User: The target is nucleoside-diphosphate-sugar epimerase from Rhizobium.

Target sequence: MIFVVGGNGRLGRAINAYYGETNTNSLAHSVYQDWWMPTSSNEIRKYFEPWAHTNSIIYIASGLLDPALDSADLMKVNYHLPMNIMEGVAGLGIRAVTFGTVLETLFLGNGNHYVQSKRALCAYVEEAASDKRDVAHLRLHTLYGIGEPAPFMFLGLVFNALRSRAPFGMTLGRQLREYHHFTDEAAAIHRFTQDWKPGVTELNHGQPVTLKDIATTLFSAFDAESLLKVGALPEPAEENYEKSFQKPEFLVNCAFRDTLPGVVEYIESCLTAAQAKN

Starting minibinder: MSREEELRELAERAAERAAPLFPGNLPPQAMRALAEYAREKLARYAERGGLDVEEVSDDEAEFYLALLVLGEMGWADDKEIEDSMRRFRRSR

The predicted pose of the binder on its target:
């Protein structure tokens, strides 16, 4: 059985769509909403025990926060749910997949709570895998292709500038990023499970682009080149300008769409949808 | 202070408190976009709940914005976020 926790989020929807909605058990929020609690492992075990040794897998695509915790610790709850699921299914022959970020390897400081929560989850999975548990942590890059881009993220900032025909200032845009379409990512996640390897894996496609490449391509594609002001903002203090990532061998035959055309198509669809609502 | 000004200030404080939750530093234009995003979402949240802006604490606004950010990153949907906010209010 293929279980999806958080199946109504963007990543969870992409996973459900890959397998087909009738071929997954996408758990209702009411089932897992309390599984973050410290004493939940026995309840979780009882839930999954009927599927023991059935070649089942759990995709833990939820990052919910616990309202009972102080605001200073909000992101720590983000990893309790997947950890408790992995504890609950220990010894049942059920594989569990958690998701992190490539930024776990790039930021060594303590000031970023999101990255620190994903590092904590990564550390748990590394230890559990060394103890022969069937758990994996997949480090993801930037995802796109479902819904409008978040207005406070790079693609969202560009989208809003294009939509409003407003000038857009940016850094030199030398930041090196991989952008993965959600549909291609779901296929890659499935391919990982076909060559299953417990522990930490980076889901790289190995074809990074700079933020400048994305911006110049988008502003050119929508006849807005004069609005783009590369180098108008100071360079950020901590970024990846040089590190590229290797496509792992198990993904050699996985197709990832070309980044720049893929992002243009996505933003075009968002602009068209926004105009239709006027 | 007007209702809209109170809402804007609540959203700006929530955005400032949520900024450390992001995977990297947000430049000023991204912080402004986050604050405007928060303002629009908090306005709808208060309206749906029949709440005055004063009835939404800074902790509630920050918690809501954190959930919304997770949703934008692909980890949550609107129903999960709504359910979490109902639980937050009951726990007070």
């Amino acid at each position: 059985m293929i279980f999806v926790v958080g199946g109504n989020g963007r990543l969870g929807r992409a996973i459900n769509a890959y397998y087909g909605e009738t071929n997954t058990n996408s758990l209702a929020h009411s089932v897992y909403q309390d599984w973050w609690m410290p004493t939940s492992s026995n309840e979780i075990r009882k839930y999954f025990e009927p599927w023991a040794h059935t070649n089942s897998i759990i995709y833990i695509a939820s990052g919910l926060l616990d309202p009972a915790l102080d605001s200073a610790d909000l992101m720590k709850v983000n990893y309790h749910l997947p950890m408790n699921i992995m504890e609950g299914v220990a010894g049942l022959g059920i594989r569990a997949v958690t998701f992190g970020t490539v930024l776990e390897t790039l930021f060594l400081g303590n000031g970023n709570h999101y990255v620190q929560s994903k590092r904590a989850l990564c550390a748990y999975v590394e230890e559990a895998a060394s103890d022969k548990r069937d758990v994996a942590h997949l480090r993801l890059h930037t995802l796109y292709g479902i819904g409008e881009p978040a207005p406070f993220m790079f693609l969202g900032l560009v989208f809003n500038a294009l939509r409003s025909r407003a000038p857009f200032g940016m850094t030199l845009g030398r930041q090196l990023r991989e952008y993965h379409h959600f549909t291609d990512e779901a296929a890659a996640i499935h391919r990982f499970t076909q060559d299953w390897k417990p522990g930490v894996t980076e889901l790289n496609h190995g074809q990074p682009v700079t933020l400048k490449d994305i911006a110049t391509t988008l502003f050119s594609a929508f006849d807005a080149e004069s609005l783009l002001k590369v180098g108008a903002l100071p360079e950020p203090a901590e970024e990846n300008y040089e590190k590229s990532f290797q496509k792992p061998e198990f993904l050699v035959n996985c197709a990832f769409r070309d980044t720049l055309p893929g992002v243009v198509e996505y933003i075009e669809s968002c602009l068209t949808a926004a105009q239709a609502k006027n | 202070m007007s209702r809209e000004e109170e809402l804007r200030e609540l959203a700006e404080r929530a955005a400032e408190r949520a900024a450390p939750l992001f995977p990297g530093n947000l430049p000023p234009q991204a912080m402004r976009a986050l604050a405007e995003y928060a303002r629009e979402k908090l306005a709808r949240y208060a309206e749906r709940g029949g709440l005055d802006v004063e009835e939404v604490s800074d902790d509630e606004a920050e918690f809501y914005l954190a959930l919304l950010v997770l949703g934008e990153m692909g980890w949550a949907d609107d129903k999960e976020i709504e359910d979490s906010m109902r639980r937050f209010r009951r726990s007070r």

Every gain, loss and unchanged result here, like every structure, is a computational estimate rather than a measurement.

How does the binder fare with L34K, E62L, F63Q and G74W together?

Advisor: The calculation strongly disfavors this step, so the starting design remains the template, the best design so far. The variant cannot be placed reliably on the target. Originally, binder L34, E62 and F63 touch target F152, L74 and the L65–P67 loop, while the backbone of binder G74 hydrogen-bonds to target R10 and L11. Tryptophan may crowd that close approach, but no edit is isolated.

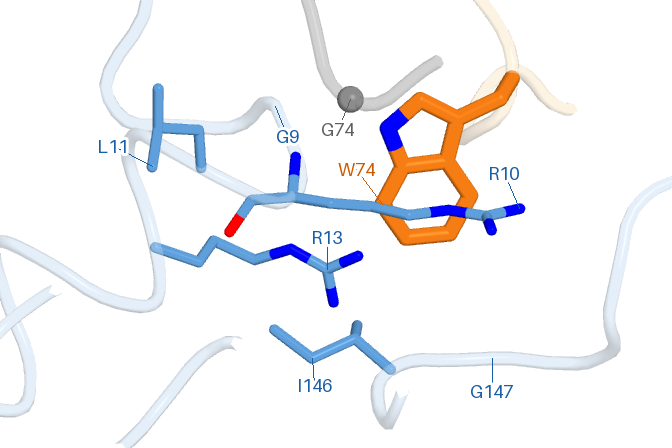
G74W overlaid on the earlier pose near target G9, R10 and L11, with the old side chain gray, the new one orange and target residues blue. Throughout, dashed lines are the polar contacts of just the one model drawn; the text counts only contacts that most of the models share.

User: What about E62K alone?

Advisor: It is disfavored. In helix 3, binder E62 rests against target L74, whereas lysine lies against target S71. A positive charge may suit this spot poorly.

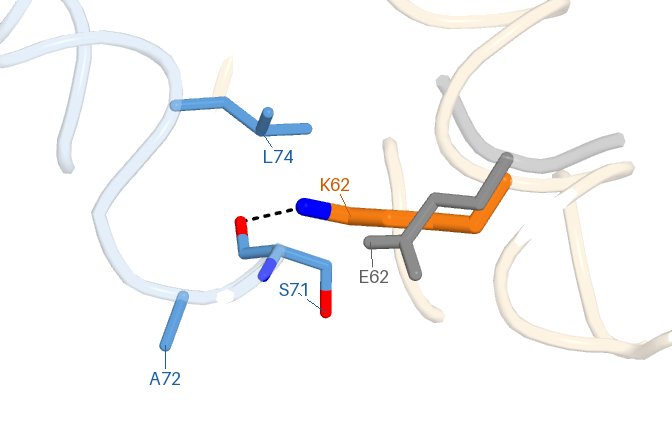
E62K beside target S71, A72 and L74.

User: And L21Q, Q29R, A33E and Y37R?

Advisor: This set is heavily disfavored and yields no trustworthy binding geometry. In the template, binder L21 touches target M75, binder Q29 hydrogen-bonds to the backbone of target G169, and binder A33 and Y37 cover target F152. Putting charges around that aromatic ring is a plausible cost, though the four effects cannot be separated.

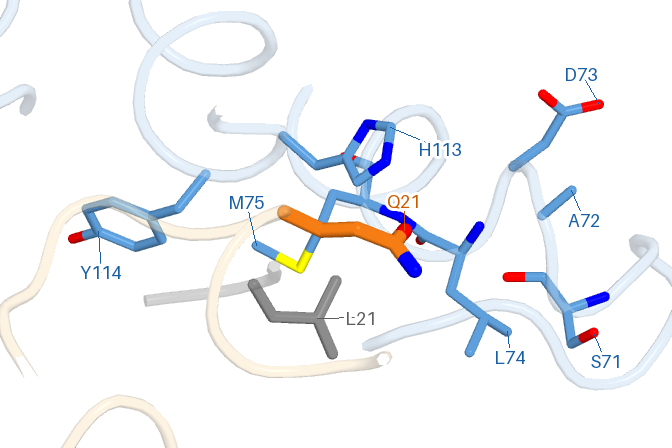
L21Q overlaid on the earlier pose near target S71, L74, M75 and H113.

User: What does F22M do?

Advisor: F22M is favored and enters the template. Both residues, in the loop after binder helix 1, make a backbone hydrogen bond to target N112 and touch target F152. Binder P23 loses its contact with target L103. Flexible methionine may fit more easily, but the contacts do not explain the gain.

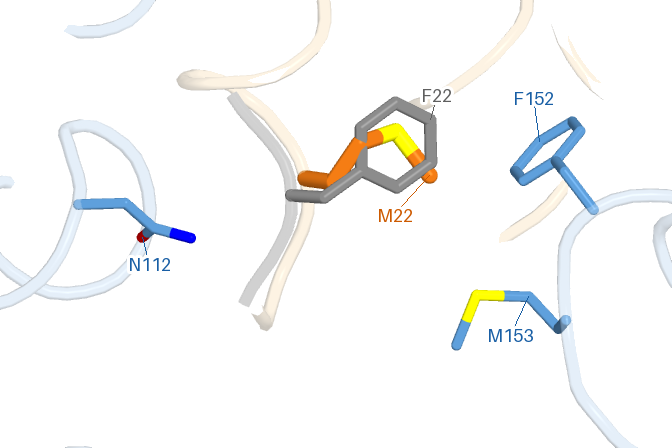
F22M near target N112, F152 and M153.

User: What happens with L21Q by itself?

Advisor: The calculation favors it, and it is carried forward. In helix 1, glutamine keeps leucine's contacts with target M75 and H113, reaches target L74 and hydrogen-bonds to the backbone of target S71. Its amide probably adds a polar anchor without sacrificing packing. The same edit belongs to the disfavored third step, so a group's result need not describe each member.

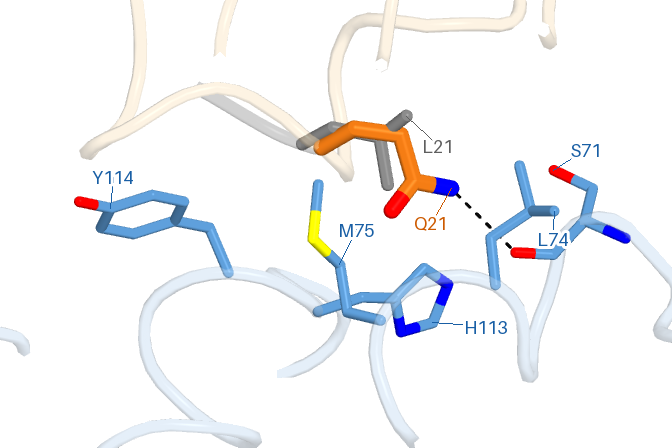
L21Q among target S71, L74, M75 and H113.

User: How about F63V, L70V, E80L and R87L?

Advisor: Together they are strongly disfavored. The valines in helix 3 give up most of the packing along target G63–P67. In helix 4, binder L80 cannot keep the hydrogen bond to target Y32, nor binder L87 the salt bridge to target D34. Shorter reach and lost polar partners could both contribute.

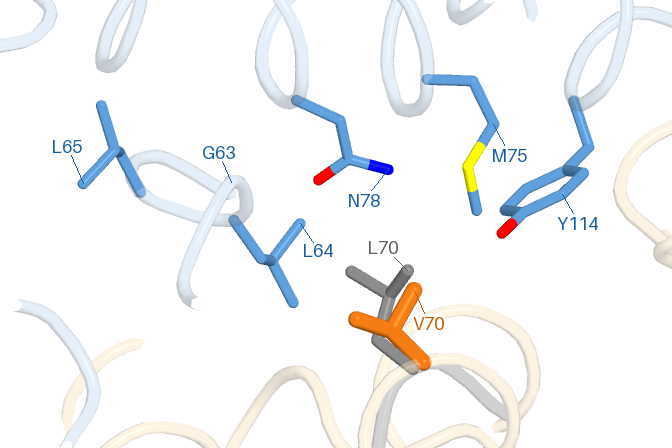
L70V near target G63, L65, M75 and Y114.

User: And E62R?

Advisor: E62R is disfavored. Glutamate hydrogen-bonds to target S71 in this template, and arginine bonds to that residue's backbone, while binder L70 loses touch with target G63. Taken with E62K, this suggests that positive charge is unwelcome here even when a hydrogen bond forms.

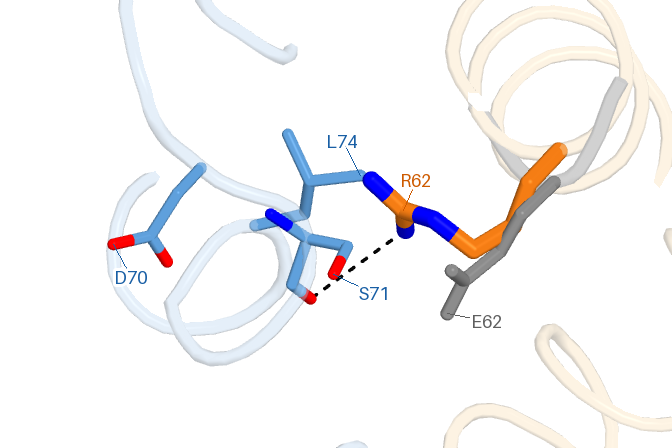
E62R beside target D70, S71 and L74.

User: What comes of P20R, Q21I, E72H and E80F?

Advisor: The combination is disfavored by a wide margin. Binder position 20 loses its backbone hydrogen bonds to target H113 and Y114, and positions 21 and 80 lose their bonds to target S71 and Y32. Binder H72 makes a backbone hydrogen bond to target R10, but the salt bridge is gone. Any of these losses could matter.

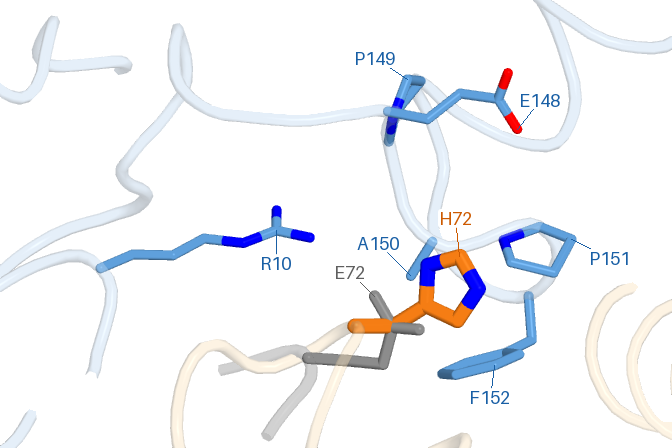
E72H near target R10, A150, P151 and F152.

User: And P20N, L67H, E72D and A76L?

Advisor: The calculation strongly disfavors them. Binder N20 keeps the backbone bond to target H113 but not Y114, and binder H67 still touches target L65. Binder D72 retains the salt bridge to target R10 without reaching target F152, while binder L76 settles against target G63. These modest changes do not readily explain so large a drop.

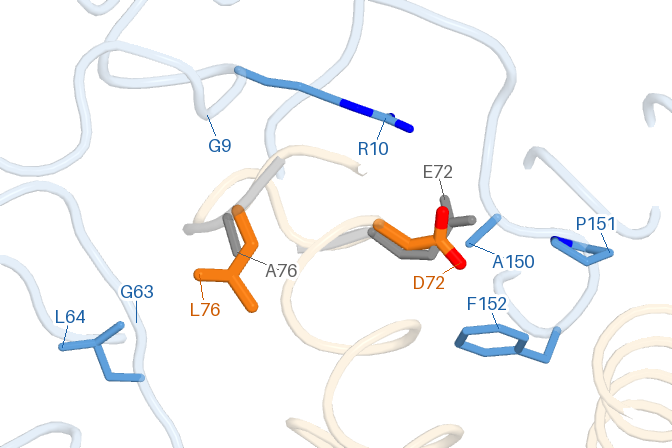
E72D and A76L near target R10, G63, A150 and F152.

User: What about L67N, L70E, W75F and E80D?

Advisor: This step is favored, and all four edits join the template. Binder N67 still touches target L65 and adds a hydrogen bond to its backbone. Binder E70 keeps part of leucine's packing, on target G63 and L65. In the binder loop, F75 stays against target L11, A61 and F99, without tryptophan's bond to target Y114. Binder D80 trades the bond to target Y32 for contact with target L64.

Elsewhere, binder S84 gains a hydrogen bond to the backbone of target L65, and binder R87 a salt bridge to target D66. Better polar pairing with this target loop may explain the gain, but the credit belongs to the group.

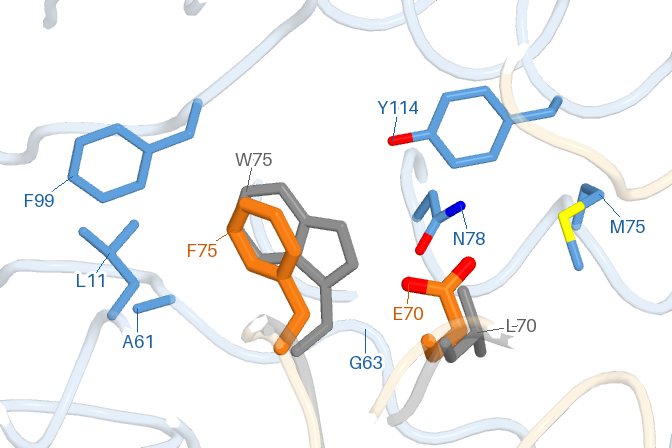
W75F and L70E near target L11, A61, G63, F99 and Y114.

User: How does N67R fare?

Advisor: It is sharply disfavored. Asparagine's hydrogen bond and packing with target L65 vanish, and arginine only grazes target L64 and D66. Binder Q21, E62 and F63 also lose contacts, suggesting that the long, charged side chain unsettles its surroundings.

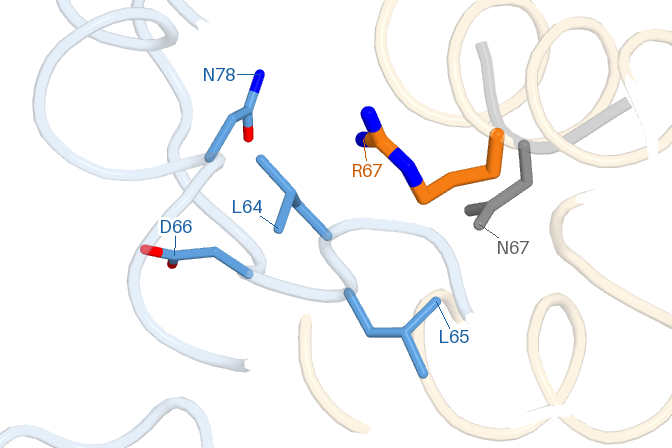
N67R beside target L64, L65 and D66.

User: And A19R, A33V, R87H and F88Y?

Advisor: The calculation is indifferent, so the template stays. Binder position 19 still just brushes target N112, and binder Y88 rests on target P67 as phenylalanine does. Binder V33 adds contacts with target P151 and L157, while binder H87 replaces salt bridges to target D34 and D66 with a hydrogen bond to D34. Gains and losses may cancel.

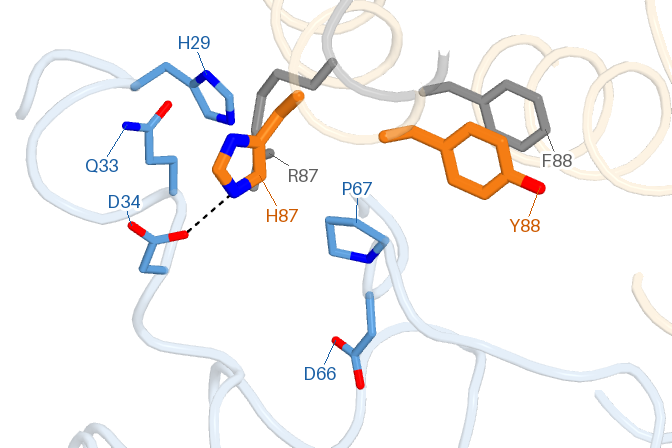
R87H and F88Y near target D34, D66 and P67.

User: What does E70P do?

Advisor: E70P is strongly disfavored. Proline keeps the contact with target G63 but loses target L65, and binder E62 and F63 both come off target L74. Lacking a backbone amide hydrogen, proline probably distorts helix 3, which carries all three positions.

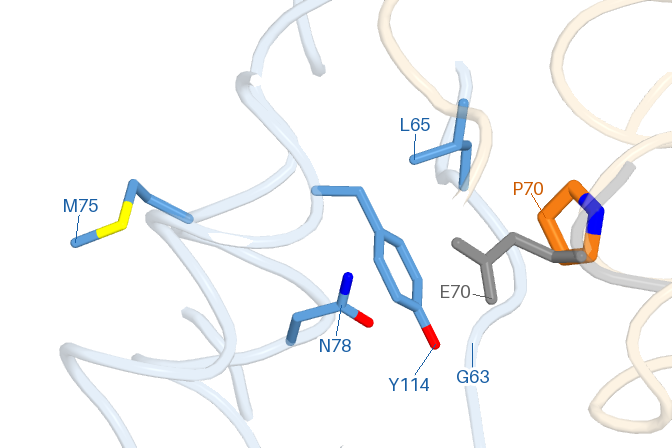
E70P near target G63, L65 and M75.

User: How about P23L, E47D, M73L and R90E?

Advisor: They come out about even and are not kept. Binder position 23 moves from target Y114 to F152, and binder L73 meets target Y114, whereas methionine only skims target F182. Binder positions 47 and 90 have no lasting target contact either way. The backbone bonds to target H113 and Y114 pass from binder P20 to Q21, which may preserve that anchor.

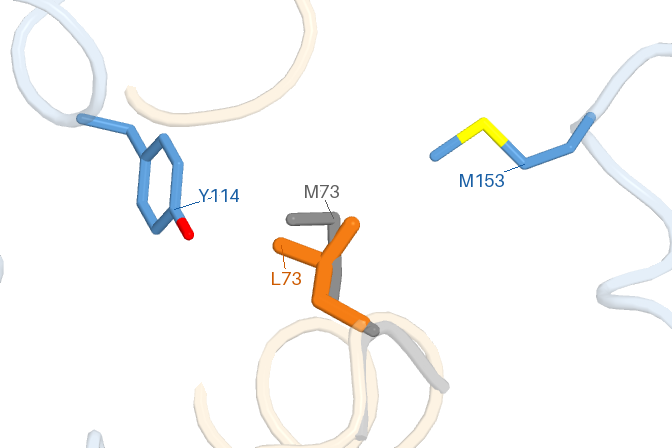
M73L near target Y114 and M153.

User: And A33V on its own?

Advisor: It is neither favored nor disfavored, and alanine stays. In helix 2, valine extends the contact from target F152 to P151 and L157. However, binder Q29 loses its hold on target L157 and G169, and binder Q21 its bond to target S71, possibly offsetting the extra packing.

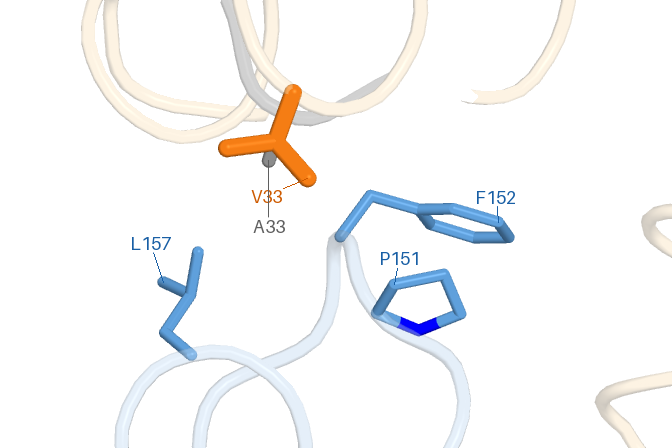
A33V beside target P151, F152 and L157.

User: What about F63N?

Advisor: The result is neutral, leaving the template unchanged. Phenylalanine lies along target L65–P67 and L74. Asparagine still touches target P67 and L74 and hydrogen-bonds to the backbone of target D66 and P67, although binder S84 and R87 lose contacts with that loop. The new bonds may compensate for the missing ring.

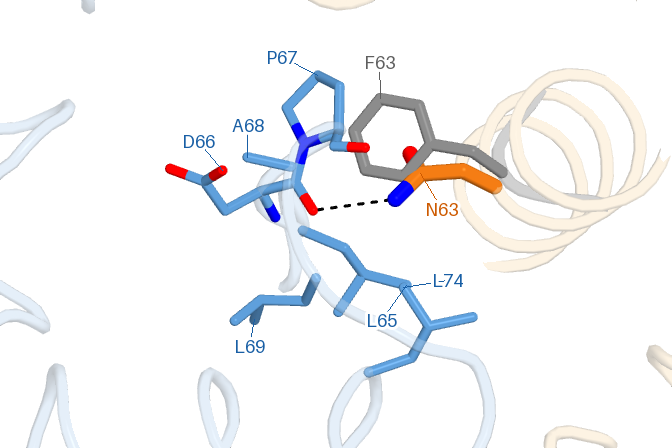
F63N near target L65, D66, P67 and L74.

User: And E62L?

Advisor: The calculation shows no real preference, so glutamate stays. Leucine keeps the contact with target L74 but gives up the hydrogen bond to target S71. Both that bond and the negative charge therefore seem dispensable, which fits positive charge being the trouble with lysine and arginine.

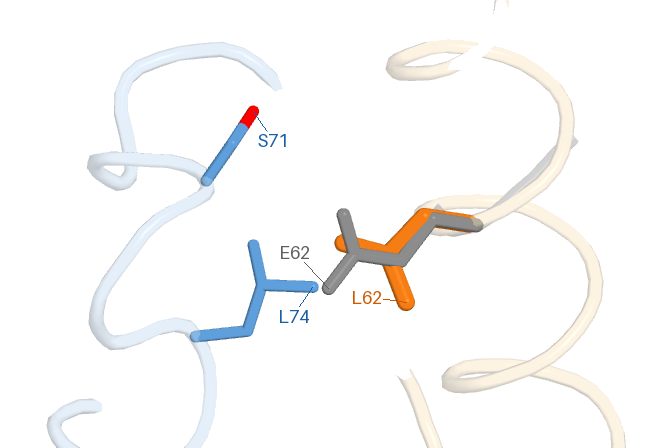
E62L beside target S71 and L74.

User: Which design is best overall, and what does this target want from a binder?

Advisor: The best carries F22M, L21Q, L67N, L70E, W75F and E80D. The calculation strongly favors it over the start and models its interface with confidence.

Final sequence: MSREEELRELAERAAERAAPQMPGNLPPQAMRALAEYAREKLARYAERGGLDVEEVSDDEAEFYLANLVEGEMGFADDKDIEDSMRRFRRSR

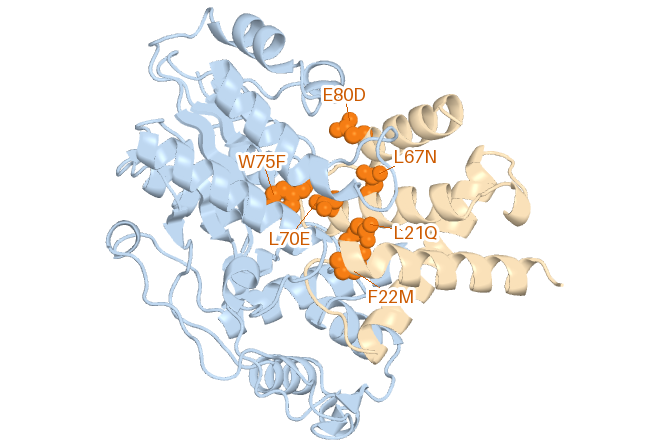
The final complex, with the target pale blue, the binder pale orange and side chains that differ from the start as orange spheres.

The predictions favor a binder that combines packing with hydrogen bonds to the target's exposed loop backbone. Single edits support glutamine at binder position 21, near target S71 and M75, and methionine at 22. Along target G63–P67, the favored design uses binder N67, E70 and D80, supported as a group, plus S84 and R87. Binder position 63 accepts phenylalanine or asparagine.

The modelled interface also rests on an aromatic ring at binder 75 against target L11, A61 and F99, and on binder A33, L34, Y37 and V69 providing hydrophobic cover for target F152. Binder E72 pairs with target R10, while the backbones of binder G74 and P20 bond to target R10/L11 and H113/Y114, respectively. These roles are mostly inferred from contacts and grouped edits.

The predictions disfavor positive charge at binder 62, arginine at 67 and proline at 70. Less certainly, they argue against bulk at binder 74, new charges around target F152, and removing several polar anchors at once.